Point mutations in a nanobody modelled against a ubiquitin-like domain-containing protein

An aspartate on the face of a helix marked the site studied here, on a ubiquitin-like domain-containing protein from Eubacteriales. Beside it, a largely hydrophobic surface ran between the helix and a neighbouring strand. All structures and outcomes below came from computational predictions of the interface, and no affinity was measured.

Target sequence: MKKIIITIVKKSRDESEEIRCDIEVPTEVRTDTLTKDIVQTLEGYCKKPMKADGGTGLYLCRREKALEPEKTFAENEVRNGDIILITEN

Starting nanobody (VHH): EVQLVESGGGVVQPGGSLRLSCAASGSGFIIDIMAWYRQAPGKQRELVALIPRHLVILSADSVKGRFTISRVNAKDTVYLQMNSLRPEDTALYYCYMRVRTSRGTYDYWGQGTLVTVSS

Folding the sequences together gives this model.
């Protein structure tokens, strides 16, 4: 399975804090499934629960586009080294 | 009711390799997160590597390129392949799992397996 390295970024709700880390992700898994994994990864990294509201999404900075949840990272054209922001509605 | 059984620790020379394994006993659960932590004498426990169900991987900067985490969901087992071992990798290594059951989500820790890297 092909994997890439991305930088995942999440800002706190008051935007006073930012979580930023590099993670390995498979490119052939649906974005909605990967989002659950990414949230769980950040919970483990921060050693505290993170709320996963029904509005959690991923935003690809290079293309200035939200990722389509039903598409894979490959289909969303995510590349090695991309920065992905976690967004909430 | 879930027990984590770690194995694979030992004494090895610098540059050597070890493979740790940890299996969850029992049934009726789904394991959301598997991870390895370590604690060296006089230091706080630190994350080594983490792998949720769909194989996103986060590893500590100090082990990237040398350690590889993997999991086999059918066996409820997590592995840590440790290559190019250094004396600073000497620590007690703990298996961690976040387990989802019908009663809720719980964190489980192994008892630890000792890795000693010395000449």
């Amino acid at each position: 399975m092909k994997k890439i390295i991305i930088t995942i970024v999440k800002k706190s709700r008051d935007e006073s804090e930012e979580i930023r880390c590099d993670i390995e992700v498979p490119t052939e898994v649906r974005t909605d499934t990967l989002t659950k994994d990414i949230v769980q990864t950040l919970e483990g990294y921060c050693k505290k629960p993170m709320k996963a509201d029904g509005g959690t999404g991923l935003y690809l900075c290079r293309r200035e586009k939200a990722l389509e949840p039903e598409k894979t990272f490959a289909e969303n054209e995510v590349r090695n080294g991309d920065i992905i922001l976690i967004t909430e509605n | 009711e879930v027990q984590l059984v770690e194995s694979g620790g030992g004494v090895v020379q610098p540059g050597g390799s070890l493979r740790l394994s940890c299996a969850a006993s029992g049934s009726g659960f789904i394991i959301d997160i598997m991870a390895w932590y370590r604690q060296a004498p006089g230091k706080q426990r630190e994350l080594v590597a983490l792998i949720p169900r769909h194989l996103v991987i986060l590893s500590a900067d100090s082990v990237k390129g040398r350690f590889t985490i993997s999991r086999v969901n059918a066996k409820d087992t997590v592995y840590l392949q440790m290559n190019s071992l250094r004396p600073e990798d000497t620590a007690l290594y703990y298996c961690y799992m976040r387990v989802r059951t019908s009663r809720g989500t719980y964190d489980y820790w192994g008892q630890g397996t000792l890795v000693t890297v010395s000449s």

Residues were numbered sequentially along each chain, not by an antibody scheme. In the starting model, the binder's CDR2 gathered around target Asp37 and paired, backbone to backbone, with target Glu24. Binder Ile33, Tyr37 and Arg98 met target Gln40, Lys47 and Glu43, respectively. Each step mutated the reference, meaning the best design up to that point, and was compared with it.

1. Leu50Gln caused a large predicted loss, and the starting design remained the reference. In CDR2, Leu50 had rested against Thr41 and Gly44 of the target helix. The mutant could not be placed reliably on the target, so its contacts were unknown, but a polar amide may have been poorly suited to the surface that leucine covered.

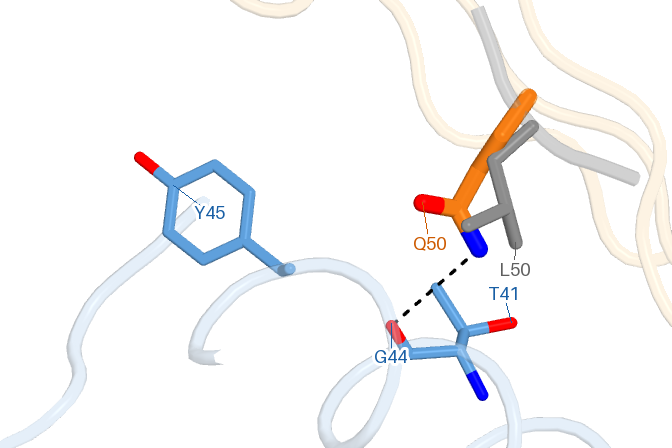
Leu50Gln, with the old side chain in gray, the new one in orange, and target Thr41, Gly44 and Tyr45 in blue. Here and below, any dashes link polar atoms that lie close in one sampled model; some don't hold up in repeat predictions, and the text doesn't count them.

2. With Leu58Trp, computed binding went up sharply, and the mutant became the reference. This CDR2 leucine had lain against target Cys21, Ile23, Thr41 and Tyr45. Tryptophan kept all but Thr41, and the backbone of binder Leu55 gained a hydrogen bond to target Lys3. The broad indole ring probably covered the hydrophobic patch between strand and helix more fully.

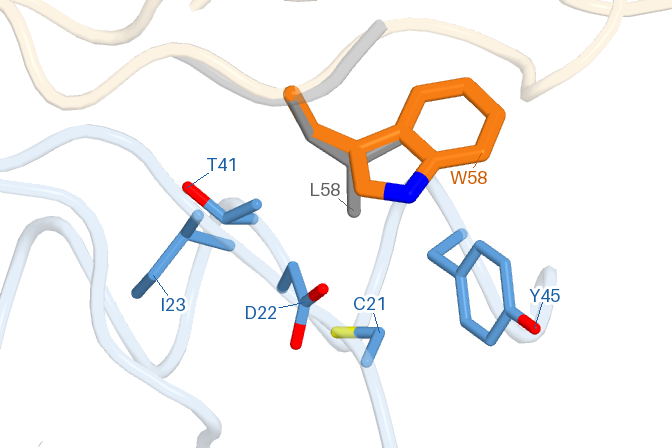
Leu58Trp beside target Cys21, Asp22, Ile23, Thr41 and Tyr45.

3. Asp32Arg was predicted to be harmful and was dropped. The CDR1 aspartate had only grazed target Gln40. Arginine brushed both Gln40 and Glu43 without forming a salt bridge, while binder Val56 lost its backbone hydrogen bond to target Asp37. The charge reversal thus appeared to disturb CDR2 while adding no firm contact of its own.

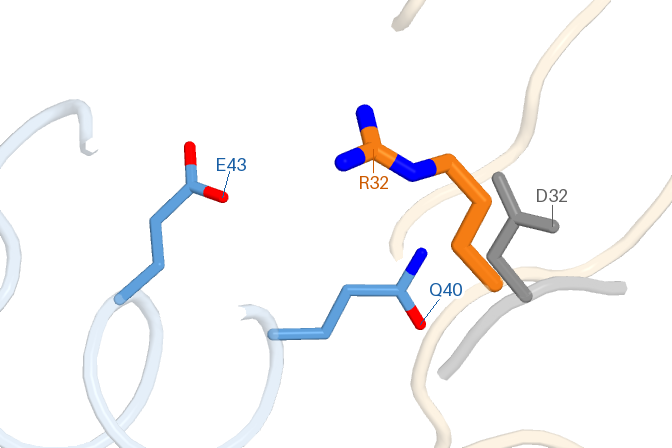
Asp32Arg with target Gln40 and Glu43.

4. Phe29Tyr left predicted affinity about the same, and the reference kept phenylalanine. Neither ring made a lasting contact with the target from this CDR1 position, so the added hydroxyl presumably had no partner across the interface.

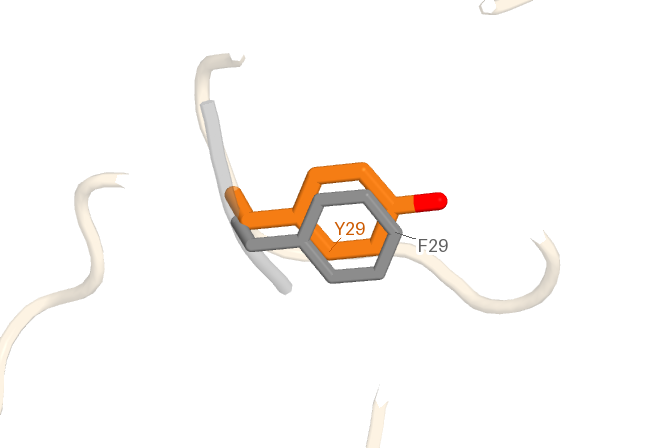
Phe29Tyr, with no target residue near enough to be drawn.

5. Predicted affinity fell steeply with Leu50Tyr, which was not retained. Where leucine had fitted against target Thr41 and Gly44, tyrosine gave no dependable model of the complex. A glycine lets a partner approach a helix closely, and the long, rigid phenol may have been too large for that space.

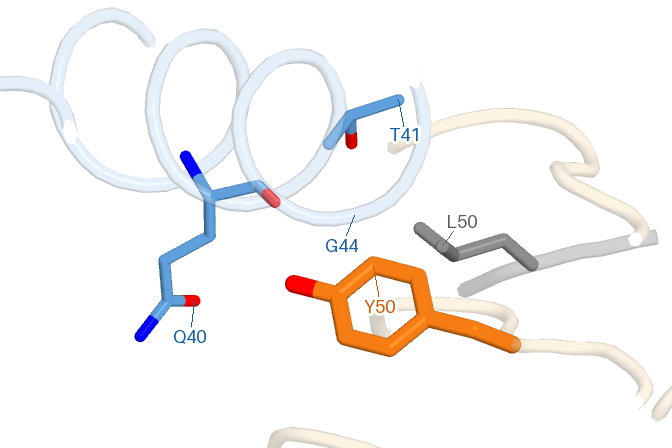
Leu50Tyr near target Gln40, Thr41 and Gly44.

6. Arg98Gln brought a large predicted loss and was discarded. From CDR3, arginine had formed a salt bridge with target Glu43, whereas the shorter, neutral glutamine found no stable partner. In CDR2, Leu55 lost its backbone hydrogen bond to target Lys3, and Val56 lost both its backbone bond to target Asp37 and its packing against Thr41. The charge pair may therefore have helped to seat the whole binder.

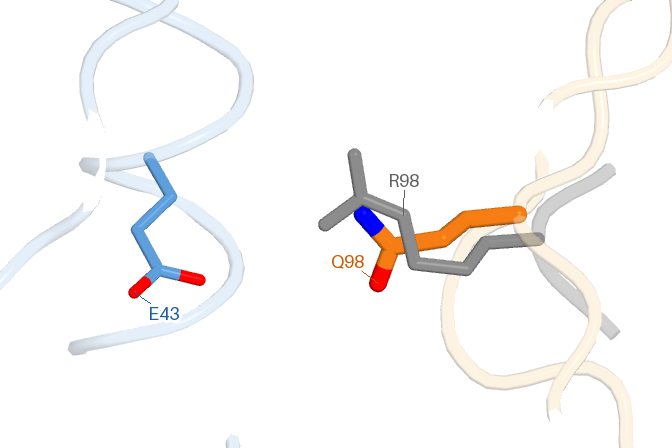
Arg98Gln and target Glu43.

7. Computed binding went down with His54Tyr, so histidine stayed. This CDR2 residue had lain against target Thr33 and Asp37, hydrogen bonding to the aspartate through both backbone and side chain. Tyrosine preserved the packing and the backbone bond but not the side-chain bond, perhaps because its hydroxyl sat too far out. A new backbone bond from binder Arg53 to Asp37 apparently did not compensate.

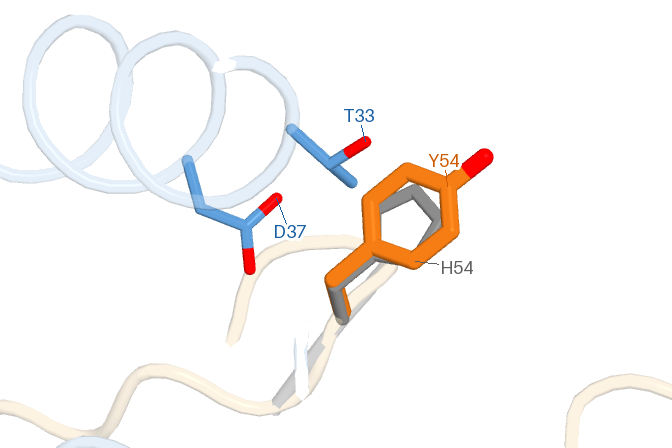
His54Tyr beside target Thr33 and Asp37.

8. Arg98Leu was predicted to be very harmful, and the reference was unchanged. The salt bridge to target Glu43 disappeared, leucine made no persistent contact in its place, and binder Val56 came away from target Thr41. Since polar glutamine and hydrophobic leucine fared alike, arginine's charge and reach were probably what mattered.

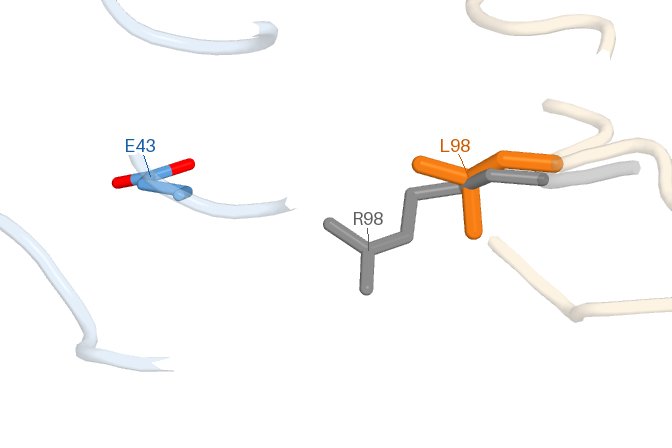
Arg98Leu and target Glu43.

9. Leu50Gln, now made in the Trp58 reference, again lowered computed binding greatly and was set aside. This time the complex could be modelled. Glutamine touched target Thr41 and hydrogen bonded to its backbone, but gave up leucine's contact with Gly44. Binder Leu55 lost its backbone bond to target Lys3, and binder Val56 lost its backbone bond to Asp37 and its packing against Thr41. Accommodating the amide seemed to cost more across CDR2 than its hydrogen bond returned.

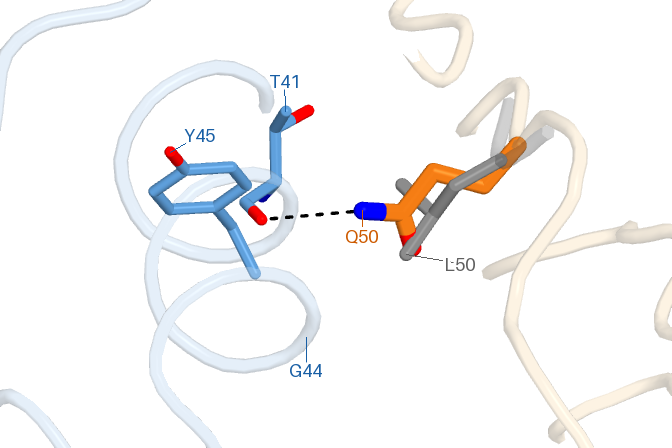
Leu50Gln with target Thr41, Gly44 and Tyr45.

10. Leu50Val gave a predicted loss and was not kept. Valine scarcely reached target Thr41 and no longer met Gly44, and the backbone bond from binder Val56 to target Asp37 was lost. Hydrophobic character alone seemed insufficient here, as the shorter, β-branched side chain did not reproduce leucine's fit.

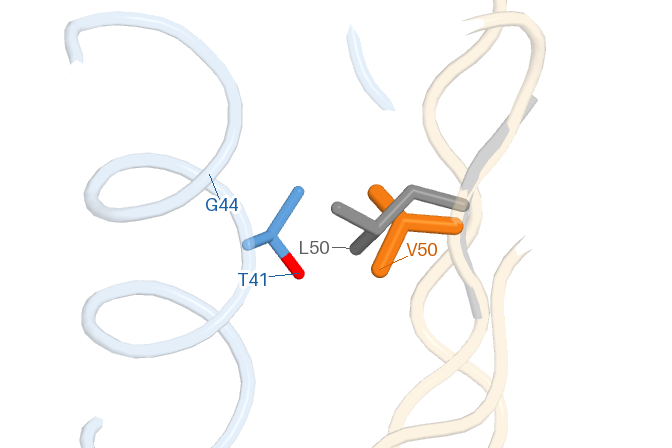
Leu50Val near target Thr41 and Gly44.

11. Trp58Phe was predicted to be harmless but offered no clear gain, so tryptophan was carried forward. Phenylalanine covered the same target residues, Cys21, Ile23 and Tyr45. This suggested that the advantage over leucine came from a flat aromatic face and required neither the full size of the indole nor its nitrogen.

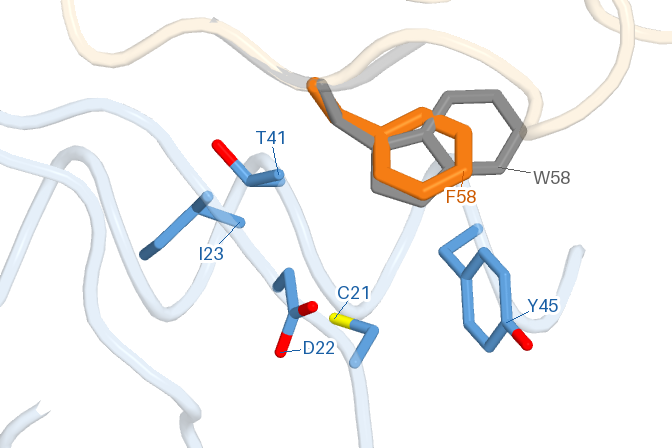
Trp58Phe among target Cys21, Asp22, Ile23, Thr41 and Tyr45.

12. With Val56Arg, predicted affinity fell sharply, and valine was retained. It had occupied the middle of the CDR2 interface, against Ile23 and Val25 of the target strand and Asp37 and Thr41 of the helix. No trustworthy binding arrangement emerged for the mutant. A long, charged side chain probably could not fit into this largely hydrophobic groove.

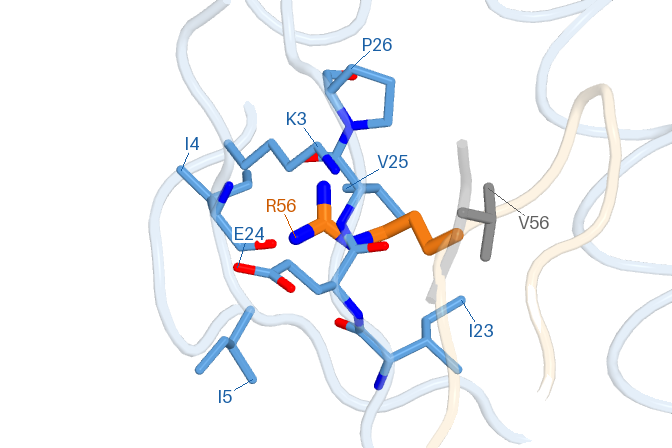
Val56Arg overlaid on the earlier design's pose, with target residues including Lys3, Ile23, Glu24 and Val25.

13. Computed binding held roughly steady with Leu50Ser, and the reference kept leucine. Serine only skimmed target Thr41 and left Gly44, which binder Leu47 now covered. The His54 side chain and Val56 backbone of the binder lost their hydrogen bonds to target Asp37, and Val56 also lost contact with Thr41. Leu47 may have compensated, but the contacts did not fully explain why serine was tolerated when valine was not.

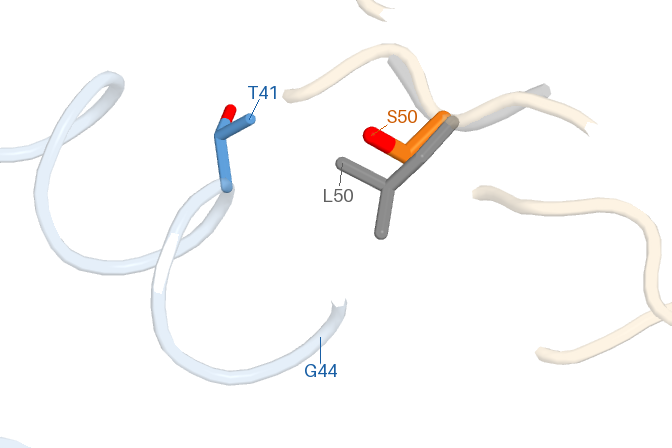
Leu50Ser near target Thr41 and Gly44.

14. His54Arg led to a large predicted loss and was rejected. Histidine had nestled against target Thr33 and Asp37 and hydrogen bonded to the latter, whereas the mutant's position on the target was uncertain. Although arginine often pairs well with aspartate, a compact shape seemed to matter more here than a complementary charge.

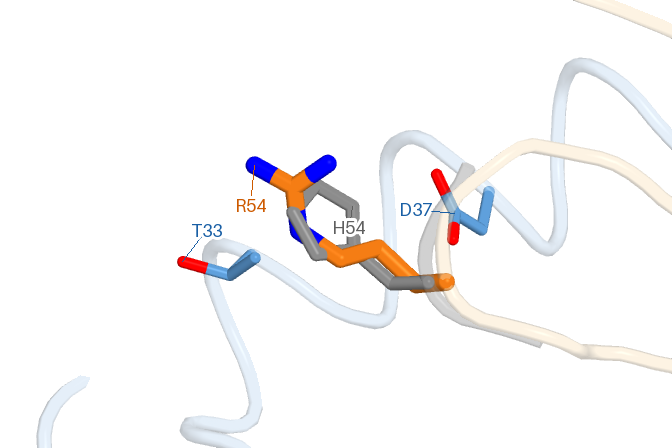
His54Arg with target Thr33 and Asp37.

15. Predicted affinity rose with Leu55Gly, which joined Trp58 in the reference. This CDR2 leucine had engaged target Lys3 and Asp37 only through its backbone, and glycine kept those hydrogen bonds, although binder Val56 lost contact with target Thr41. No new contact accounted for the gain. Glycine can adopt backbone angles that strain other residues, so it may have eased the turn of the loop.

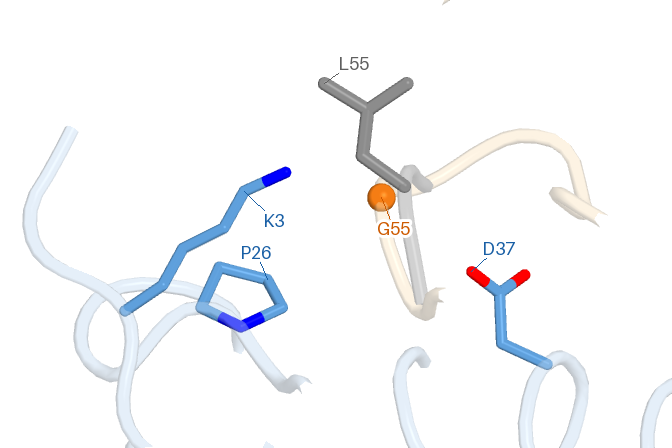
Leu55Gly beside target Lys3, Pro26 and Asp37.

16. Pro52Leu sent computed binding down and was not adopted. Like the CDR2 proline it replaced, leucine lay against target Asp37 and Gln40. Binder Ile57 gained a contact with target Lys3, but binder Leu50 lifted off target Thr41 and Gly44, and binder Val56 lost its backbone bond to Asp37. The bulkier side chain may have tilted the loop away from the helix.

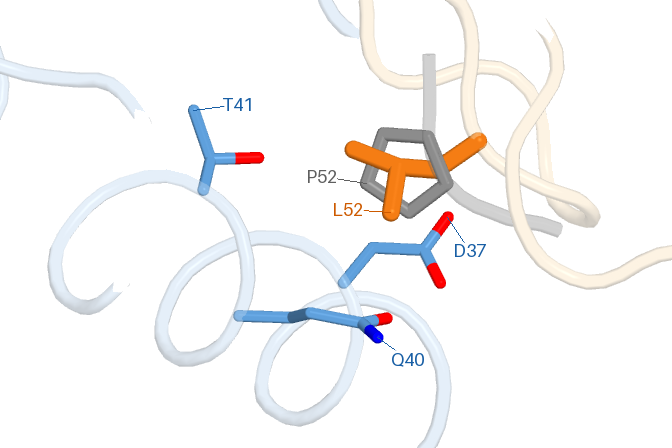
Pro52Leu with target Asp37, Gln40 and Thr41.

17. His54Val was predicted to be strongly harmful, leaving the reference as it was. Valine kept the packing and backbone bond to target Asp37 and exchanged Thr33 for Val29, but its side chain could not hydrogen bond. Binder Pro52 and Val56 gained contacts with target Thr41 and Leu34, respectively, and binder Arg53 gained a backbone bond to Asp37. These additions apparently could not replace the fit and polarity of the imidazole.

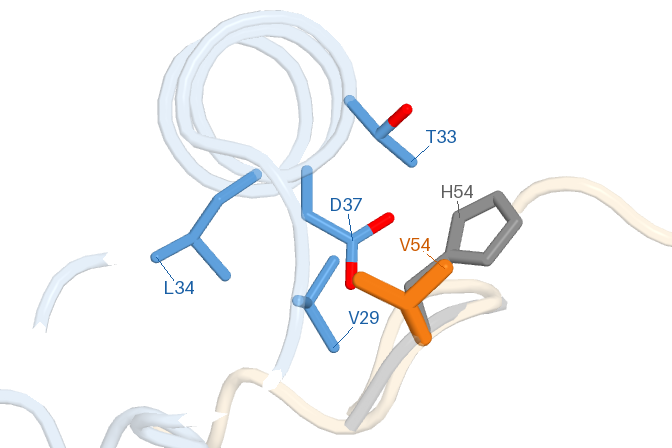
His54Val among target Val29, Thr33, Leu34 and Asp37.

18. Gly55Pro produced a large predicted loss, and glycine stayed. Its backbone had hydrogen bonded to target Lys3 and Asp37, while the proline variant yielded no reliable complex. Proline lacks an amide hydrogen and restricts the backbone, and either property could have disrupted a turn that accepted both leucine and glycine.

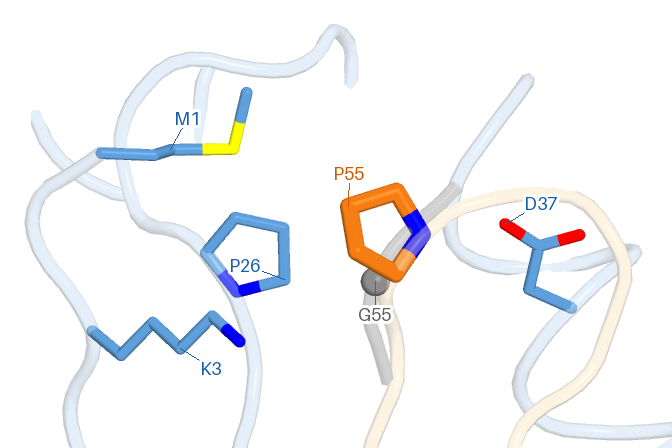
Gly55Pro near target Met1, Lys3, Pro26 and Asp37.

19. Pro52Ser produced a predicted gain and entered the reference. Proline had rested against target Asp37 and Gln40, whereas serine left Gln40, stayed against Asp37 and added a hydrogen bond to it. Binder Gly55 and Val56 gave up their backbone bonds to Asp37, and Val56 gained packing against target Ile38 and Thr41. The small hydroxyl side chain may have satisfied the carboxylate while letting valine settle deeper into the groove.

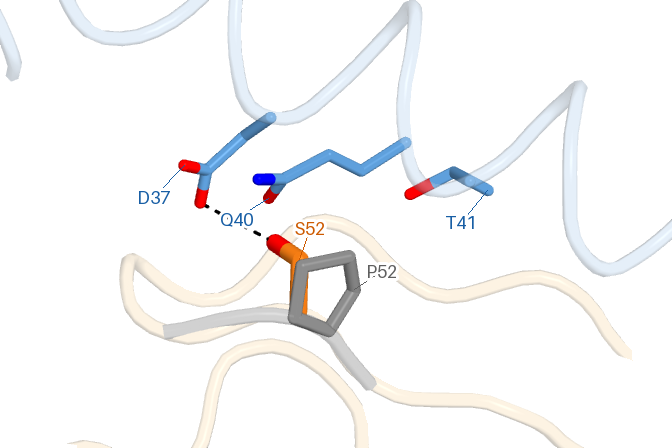
Pro52Ser with target Asp37, Gln40 and Thr41.

The best design of the series was Pro52Ser/Leu55Gly/Leu58Trp. Its computed binding was far above that of the starting nanobody, and its interface was predicted with confidence.

Final sequence: EVQLVESGGGVVQPGGSLRLSCAASGSGFIIDIMAWYRQAPGKQRELVALISRHGVIWSADSVKGRFTISRVNAKDTVYLQMNSLRPEDTALYYCYMRVRTSRGTYDYWGQGTLVTVSS

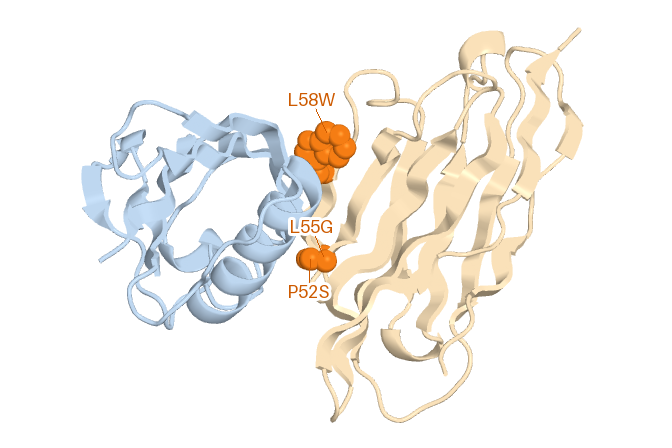
The whole final complex, with the target in pale blue, the binder in pale orange and the side chains that differ from the start as orange spheres.

Overall, the predictions favored a binder whose CDR2 offered compact hydrogen-bonding side chains to target Asp37, namely serine at position 52 and histidine at 54, followed by glycine at 55. On the adjoining hydrophobic surface, they favored a small nonpolar residue, Val56, between strand and helix, and tryptophan or phenylalanine at 58 over target Cys21, Ile23 and Tyr45. Leucine at 50 suited target Thr41 and Gly44, although serine was tolerated. Outside CDR2, they favored a long, positively charged residue, Arg98, opposite target Glu43. The backbone pairing of binder Ile57 with target Glu24 was also present in the final model, as were contacts from binder Asp32 and Ile33 to target Gln40 and from binder Tyr37 to target Lys47, but positions 33, 37 and 57 were never varied.

The predictions argued against arginine at binder positions 32, 54 and 56, despite the acidic target residues nearby. They also disfavored glutamine, tyrosine or valine at 50, leucine at 52, tyrosine or valine at 54, proline at 55, and removal of the charge at 98.